# Antibody mutations against a GCN5 family acetyltransferase

The target is a GCN5 family acetyltransferase from Hyphomicrobiales.

Target sequence: MIRHAVFDDRFAVIALLRESHAAAGYGFAFEASRADALFRLHLESPMACVLLLERQGVVAGVLMASVYDHPFGAGLMAKETVWYIAPHARGRGGPAMLDAYEAWAVKLGCTSIGMAALASNDVSKLYQRRGYAAVETHFIKSI

The site is mostly helical, spanning target R10 to A22 and A29 to D36, with further patches around V58 and P87.

Starting antibody Fv: VH: QITLKESGPTLVKPTQTLTLTCTFSGFSLTTALVGVSWIRQPPGKALEWLALIFNSDKKENNPSLKSRLTVTKDTSKNQVVLTMTNMDPVDTATYYCARSYLLDIFDYWGQGTLVTVSS VL: DIQMTQSPSSLSTSVGDRVTITCRASQGISSWLAWYQQKPGKAPKLLIYEASSLQSGVASRFSGSGSGTDFTFTISSLQPEDVATYFCQQDNYNPLTFGQGTKLEIK

This is the structural model for those sequences.
Amino acid sequence: MIRHAVFDDRFAVIALLRESHAAAGYGFAFEASRADALFRLHLESPMACVLLLERQGVVAGVLMASVYDHPFGAGLMAKETVWYIAPHARGRGGPAMLDAYEAWAVKLGCTSIGMAALASNDVSKLYQRRGYAAVETHFIKSI
Amino acid sequence: QITLKESGPTLVKPTQTLTLTCTFSGFSLTTALVGVSWIRQPPGKALEWLALIFNSDKKENNPSLKSRLTVTKDTSKNQVVLTMTNMDPVDTATYYCARSYLLDIFDYWGQGTLVTVSS
Amino acid sequence: DIQMTQSPSSLSTSVGDRVTITCRASQGISSWLAWYQQKPGKAPKLLIYEASSLQSGVASRFSGSGSGTDFTFTISSLQPEDVATYFCQQDNYNPLTFGQGTKLEIK
Repeated sequence: MIRHAVFDDRFAVIALLRESHAAAGYGFAFEASRADALFRLHLESPMACVLLLERQGVVAGVLMASVYDHPFGAGLMAKETVWYIAPHARGRGGPAMLDAYEAWAVKLGCTSIGMAALASNDVSKLYQRRGYAAVETHFIKSI
Repeated sequence: QITLKESGPTLVKPTQTLTLTCTFSGFSLTTALVGVSWIRQPPGKALEWLALIFNSDKKENNPSLKSRLTVTKDTSKNQVVLTMTNMDPVDTATYYCARSYLLDIFDYWGQGTLVTVSS
Repeated sequence: DIQMTQSPSSLSTSVGDRVTITCRASQGISSWLAWYQQKPGKAPKLLIYEASSLQSGVASRFSGSGSGTDFTFTISSLQPEDVATYFCQQDNYNPLTFGQGTKLEIK
């Protein structure tokens, strides 16, 4: 089941973000307070969403996204902030979450929609099959 | 009803490798957002978190002990195994396994097993 | 690593008294702090999470407050079964770290 999060889901979301961080192998430490702030920011904005994958009453996946004006053109753009599904819940859960995300963006009047692929978990073929085009690579440097 | 129990040797010699098994029931590591940690308490001292294992193959270790610790799981047996190399008398402690769910806090603990490291 | 410092290290008081224990983090941990009770020879028991939220099945005489670096644990009316060591744990940063504990005794 895919549903919008409510405030009482915040501990489950923080736990999923922690698993995502551990799985990604980032060089920076996970901070629960930052994950909580990210969740609240998305939950409280009418131009953002937090979508949950729920299996048998257990929250097992999260997709956060926001909508903003295109900086160079007309229309609204949707972009995911994070997408993570616990390994045992993946299967058909991934496509179902993308369906809900795309429907949400359409409902808000978006003209374009984006997703990122992590180097550590590259699902770009799934995105391409759904009509996304690979348009950039994101590079990060610690300072 | 959630339970955890530690098993393994209660006496090891310096330089030996300690292997402890946590056997649990009432939950599964195939369930999202559930983790099992190893935590030790030297006699009369503060608890020290050692390691956490997730549903995935990823784990987190206390950086001060990272080179000495290995944690593995067998989800079909509801077991988590701690291996700690090059034991020293300062590693004498009661070793606990504990469950976490949602937060990195421990809502169910095993009874603990005292491991003594001496010649 | 985040150092968790408790005060006092030990406390002796009477049944029915109000008990207050403090915990200070070496840097801000927001509200990501838990309190545990450990009776002699037993495993710890979770009492409070997220600074002030009471764990299911825990008596209402236990409470917590604080955020940032300074946290307080309170027993509103001490009972004989509350003789234990109490300690805090931060869960904002890895490694997870515990306070050194406060030993509570009855006069």

Numbering is sequential along each chain. All structures and binding outcomes here are computed, not measured in a laboratory.

## Candidate 1: heavy-chain L33F, light-chain E50W

Heavy-chain L33 rests against target A12, A15 and L16. Light-chain E50 touches target F11 and forms a salt bridge with R10. What do these mutations do to affinity?

Result: They sharply lower predicted affinity. No reliable pose emerges; crowding the helix and losing the salt bridge are both plausible causes.

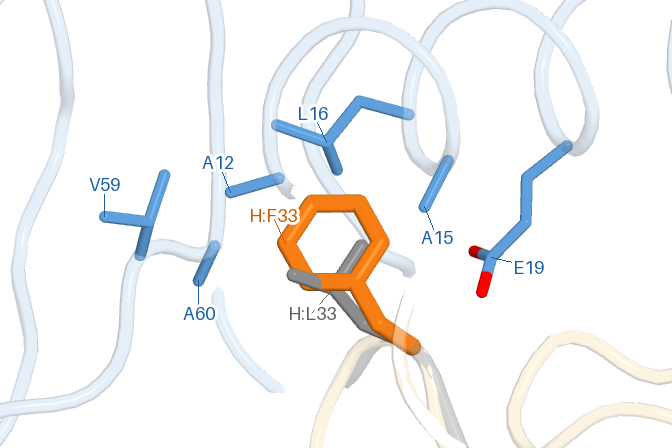
Heavy-chain L33F overlaid on the earlier pose near target A12, A15 and L16, with the old side chain gray, the new orange and target residues blue. Only one of the repeated predictions is pictured each time, with dashes for its possible hydrogen bonds; some don't hold up in repeat predictions, and the text doesn't count them.

## Candidate 2: heavy-chain F54W

Heavy-chain F54 lies against target R18, E19 and A22. How would you describe tryptophan's impact on binding?

Result: Negative, the prediction suggests. The pose is uncertain, but the larger ring may fit poorly against this helix.

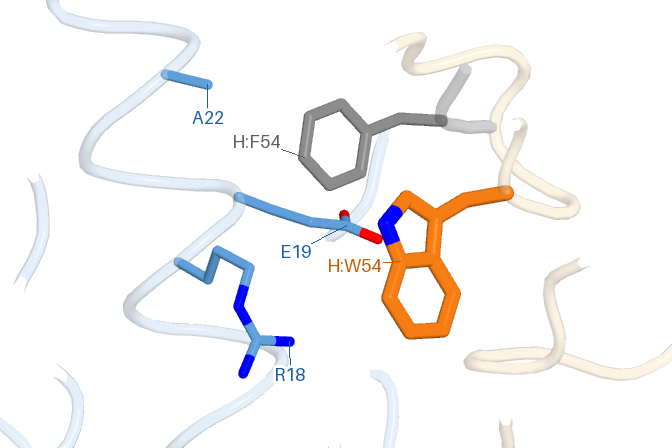
Heavy-chain F54W beside target R18, E19 and A22.

## Candidate 3: heavy-chain L52F/Y101I/L102I

Heavy-chain L52 grazes target R18, Y101 grazes target V58, and L102 contacts target F11 and A12. Where does this candidate stand against the best design so far?

Result: Far behind in predicted binding. Without a dependable pose, contacts cannot explain the loss.

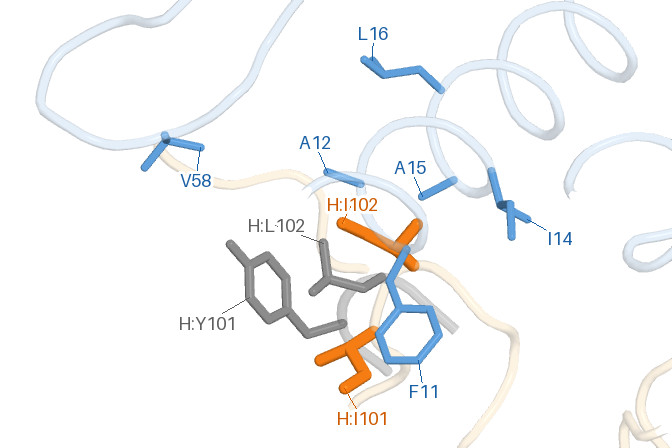
Heavy-chain Y101I/L102I overlaid on the earlier pose near target F11, A12 and V58.

## Candidate 4: heavy-chain F54Y/D104P

Heavy-chain F54 contacts target R18, E19 and A22, while D104 in CDR-H3 forms a salt bridge with target R18. Will the target be bound less tightly?

Result: No, it is predicted to be bound much more tightly, and both mutations carry forward. Heavy-chain P104 rests against target R18, Y54 only brushes target R18 and E19, and heavy-chain K58 loses target A22. These contacts do not explain the gain. Proline may stiffen the loop favorably, but neither mutation is tested alone.

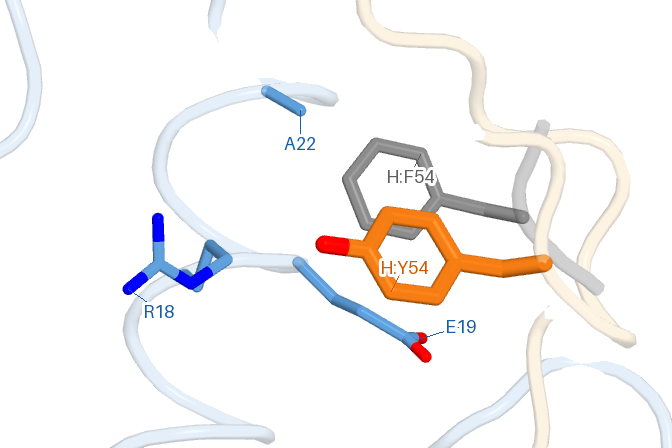
Heavy-chain F54Y beside target R18, E19 and A22.

## Candidate 5: heavy-chain S56N

Heavy-chain S56 now hydrogen-bonds to target E19 and touches P87. What does asparagine do to affinity?

Result: It greatly lowers computed affinity. The pose is unresolved; a longer side chain may not fit where serine makes its bond.

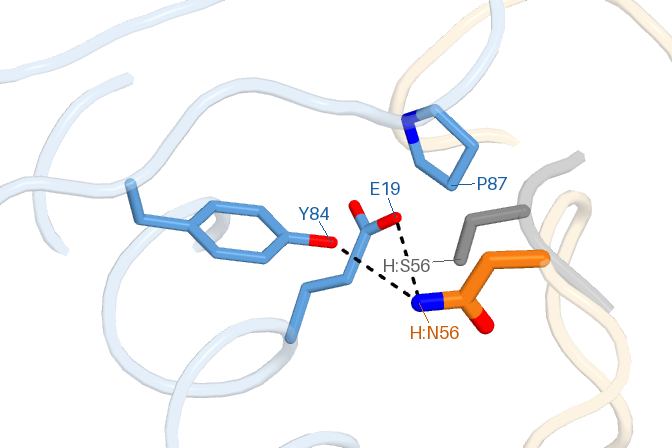
Heavy-chain S56N near target E19, Y84 and P87.

## Candidate 6: heavy-chain T30L/T31Y/A32I

In CDR-H1, heavy-chain T30 skims target H88, T31 contacts target V58, and A32 meets target A60. How would you describe the impact on binding?

Result: Strongly negative, by prediction. No trustworthy pose results, and the combined bulk may crowd the target's strand.

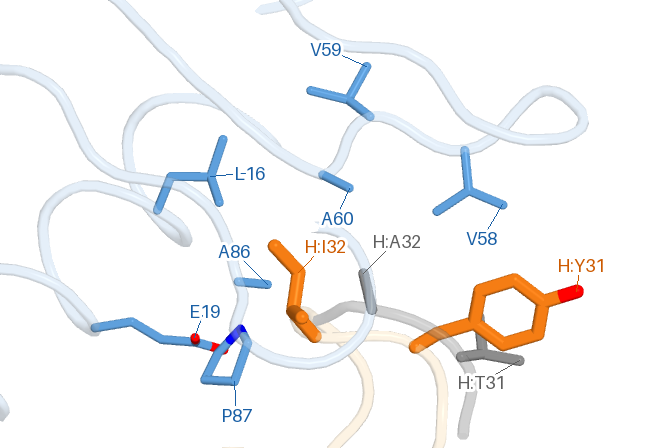
Heavy-chain T31Y/A32I overlaid on the earlier pose near target V58, V59 and A60.

## Candidate 7: light-chain Y93K

Light-chain Y93 in CDR-L3 leans on E31 in a target loop. Where does the lysine variant stand against the best design so far?

Result: Ahead in predicted binding, so it carries forward. Lysine keeps the contact and adds a salt bridge to target E31, while heavy-chain K58 regains target A22. Pairing opposite charges probably explains the gain.

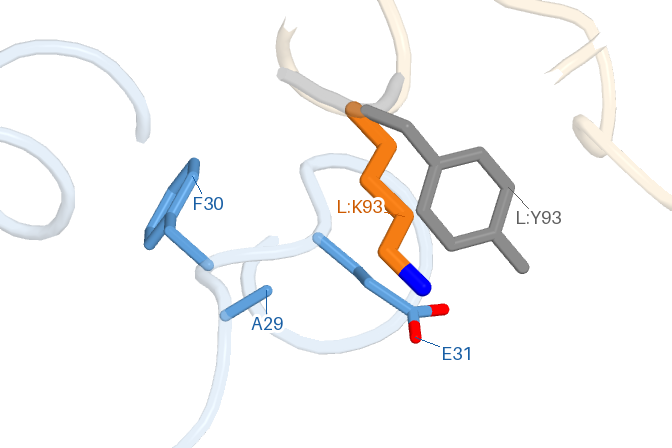
Light-chain Y93K beside target A29, F30 and E31.

## Candidate 8: heavy-chain L102G, light-chain N92F

Heavy-chain L102 touches target F11 and A12. Light-chain N92 hydrogen-bonds to the backbone of target A32 and S33, and to the S33 side chain. Will the target be bound less tightly?

Result: Yes, far less tightly in the prediction, with no reliable pose. Glycine removes a hydrophobic side chain and phenylalanine removes a hydrogen-bonding amide; either could be costly.

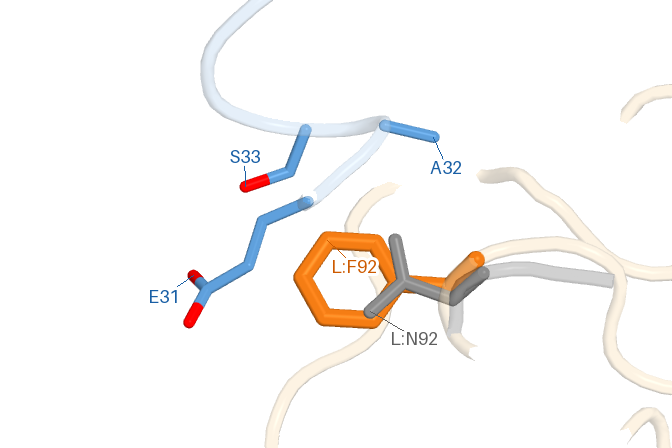
Light-chain N92F near target E31, A32 and S33.

## Candidate 9: heavy-chain N55S/K58Y, light-chain W32F

Heavy-chain N55 makes a backbone hydrogen bond to target H88, and heavy-chain K58 touches target A22. Light-chain W32 contacts target F11, I14, A32, S33 and D36. What do these mutations do to affinity?

Result: They raise predicted affinity, and all carry forward. Heavy-chain Y58 spans target R18, E19 and A22, and heavy-chain S56 regains its bond to target E19. Heavy-chain S55 has no steady contact, while light-chain F32 keeps all its predecessor's partners except target F11. Broader helix coverage may help, though individual contributions are unresolved.

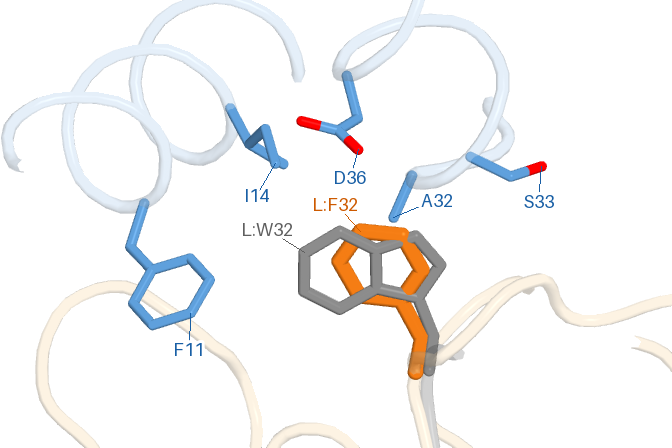
Light-chain W32F among target F11, I14, A32, S33 and D36.

## Candidate 10: heavy-chain Y54F, light-chain N92L

Heavy-chain Y54 only grazes target E19, while light-chain N92 hydrogen-bonds to target A32 and S33. How would you describe the impact on binding?

Result: Very negative, as modelled. Heavy-chain F54 still grazes target E19. Light-chain L92 touches target A32 and S33 but retains only the backbone-to-backbone bond. Losing the amide's bonds probably hurts, although the missing tyrosine hydroxyl could contribute.

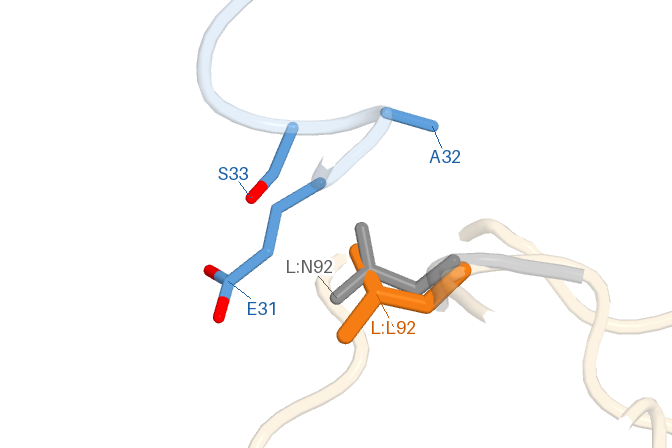
Light-chain N92L near target E31, A32 and S33.

## Candidate 11: light-chain N92S

Light-chain N92, bonded to target A32 and S33, now changes alone. Where does this candidate stand against the best design so far?

Result: Behind in predicted binding. Serine keeps the backbone pairing with target A32 and a bond to the S33 backbone, but loses the others. Light-chain D91 gains a backbone bond to target R18, and heavy-chain T31 loses target V58. A short hydroxyl apparently replaces the amide only partly.

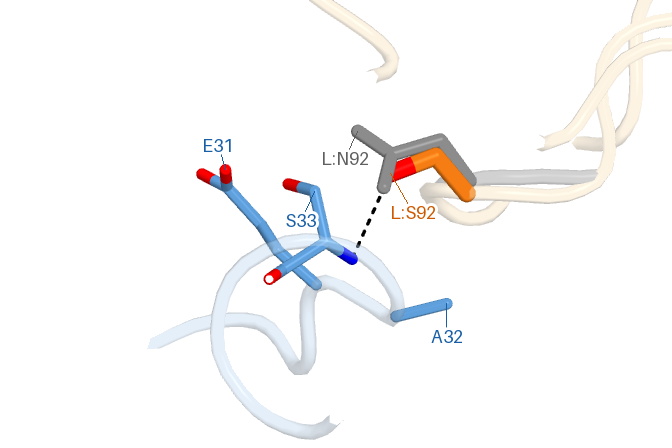
Light-chain N92S near target E31, A32 and S33.

## Candidate 12: heavy-chain L103Y, light-chain F32N

Heavy-chain L103 rests on target F11, and light-chain F32 contacts target I14, A32, S33 and D36. Will the target be bound less tightly?

Result: Yes, much weaker binding is predicted. The pose is uncertain, but more polar side chains may suit the hydrophobic patch at target F11 and I14 poorly.

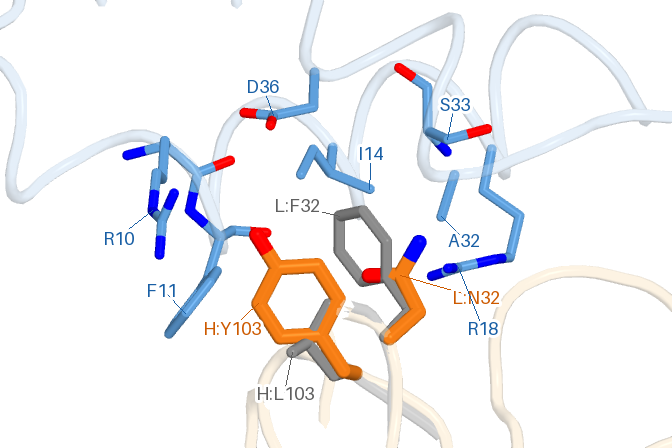
Light-chain F32N and heavy-chain L103Y overlaid on the earlier pose near target F11, I14 and D36.

## Candidate 13: heavy-chain T31M/A32L/Y58D

Heavy-chain T31 touches target V58, A32 touches target A60, and Y58 covers target R18, E19 and A22. What do these mutations do to affinity?

Result: They lower expected affinity. Heavy-chain M31 makes no stable contact, though L32 reaches target V58 and A60. Heavy-chain D58 keeps target A22 but sits near target E19, which loses its bond to heavy-chain S56. Repulsion between the acids may contribute.

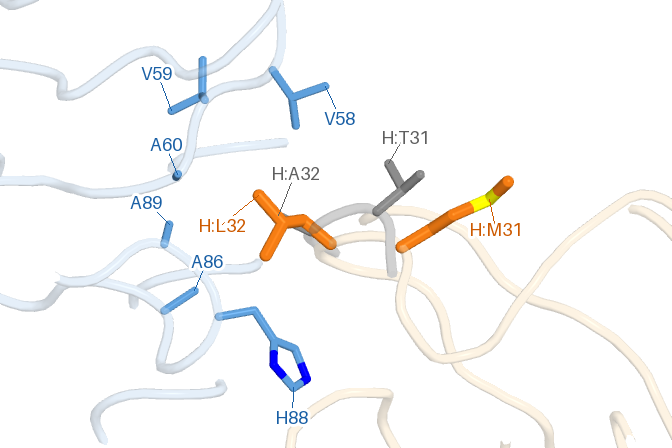
Heavy-chain T31M/A32L near target V58, A60 and H88.

## Candidate 14: heavy-chain S56R/P104Y

Heavy-chain S56 engages target E19 and P87, while heavy-chain P104 meets target R18. How would you describe the impact on binding?

Result: Strongly negative, by computation. Heavy-chain Y104 touches and hydrogen-bonds to target R18, and L103 gains target I14. However, heavy-chain R56 finds no steady partner, and heavy-chain T31 and A32 lose their strand contacts. The larger residues may unseat that edge of the interface.

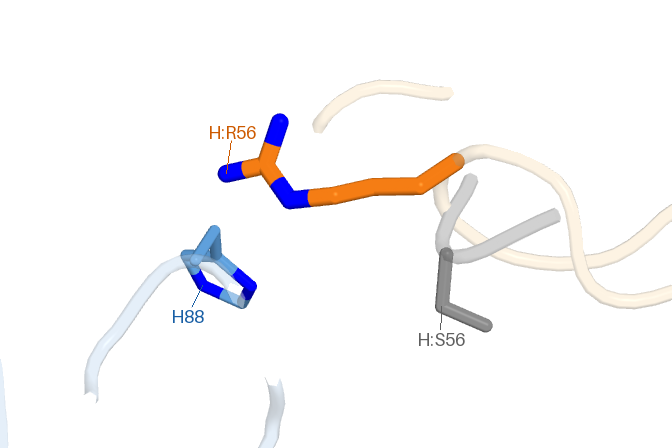
Heavy-chain S56R near target H88, with the old binder overlaid on the new pose.

## Candidate 15: heavy-chain Y58V, light-chain Y49F

Heavy-chain Y58 covers target R18, E19 and A22. Light-chain Y49, a framework residue, touches target F11. Where does this candidate stand against the best design so far?

Result: About level in predicted binding, and neither mutation is kept. Heavy-chain V58 retains only target A22, and light-chain F49 still meets target F11. Heavy-chain L33 gains target E19, while T31 loses target V58. An aromatic ring at heavy-chain 58 seems dispensable in this combination.

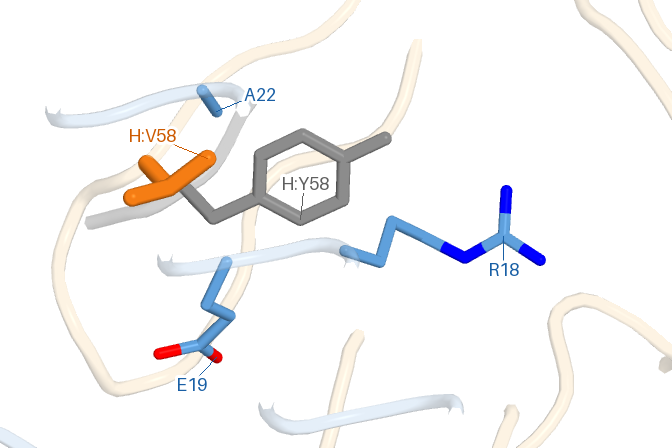
Heavy-chain Y58V beside target R18, E19 and A22.

## Candidate 16: light-chain F32I

Light-chain F32 lies against target I14, A32, S33 and D36. Will the target be bound less tightly with isoleucine?

Result: Yes, less tightly as modelled. Isoleucine loses target I14 and D36, although heavy-chain L103 picks up target I14. A flat ring probably spans this surface better than a branched chain.

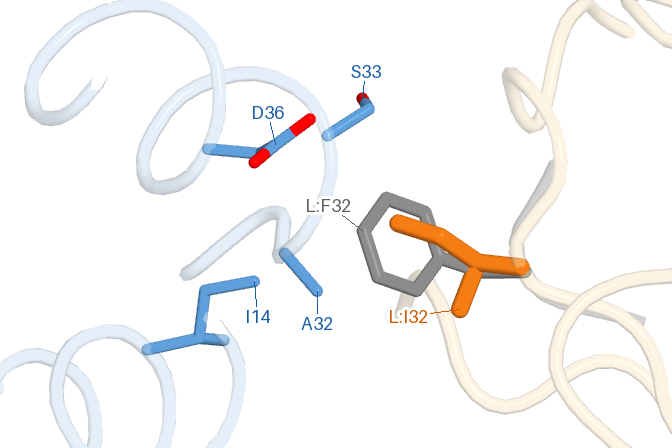
Light-chain F32I among target I14, A32, S33 and D36.

## What this target wants from a binder

Candidate 9 ranks best overall, with predicted binding far better than the start. It carries heavy-chain F54Y/N55S/K58Y/D104P and light-chain W32F/Y93K.

Final sequence: VH: QITLKESGPTLVKPTQTLTLTCTFSGFSLTTALVGVSWIRQPPGKALEWLALIYSSDYKENNPSLKSRLTVTKDTSKNQVVLTMTNMDPVDTATYYCARSYLLPIFDYWGQGTLVTVSS VL: DIQMTQSPSSLSTSVGDRVTITCRASQGISSFLAWYQQKPGKAPKLLIYEASSLQSGVASRFSGSGSGTDFTFTISSLQPEDVATYFCQQDNKNPLTFGQGTKLEIK

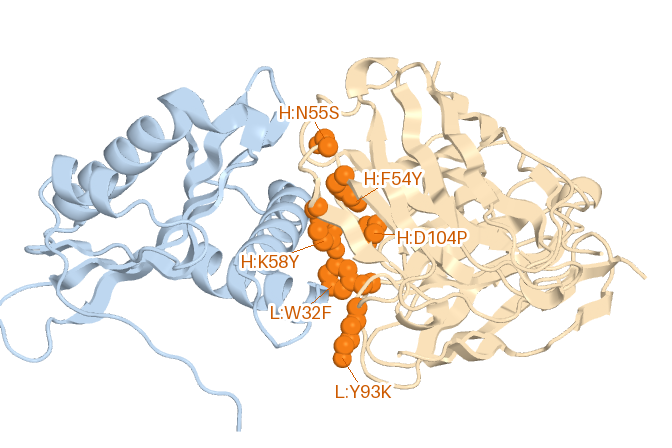
The final complex, with the target pale blue, the binder pale orange and side chains that differ from the start as orange spheres.

The predictions favor hydrophobic cover for the target helix from F11 to L16, supplied by heavy-chain L33, L102 and L103 and aromatic rings at light-chain 32 and 49. Around it, they favor matched polar partners: light-chain E50 for target R10, light-chain K93 for target E31, and the light-chain N92 amide for target A32 and S33.

On the heavy chain, they favor a small hydrogen-bonding serine at 56, and Y54 together with P104, even at the cost of a salt bridge. Heavy-chain 58 appears to accept tyrosine or valine.

They argue against added bulk at heavy-chain 30 to 33 or 56, tryptophan at heavy-chain 54, an acid beside target E19, and loss of the light-chain 32 ring or 92 amide. Advice drawn from combined mutations is less certain than advice from single ones.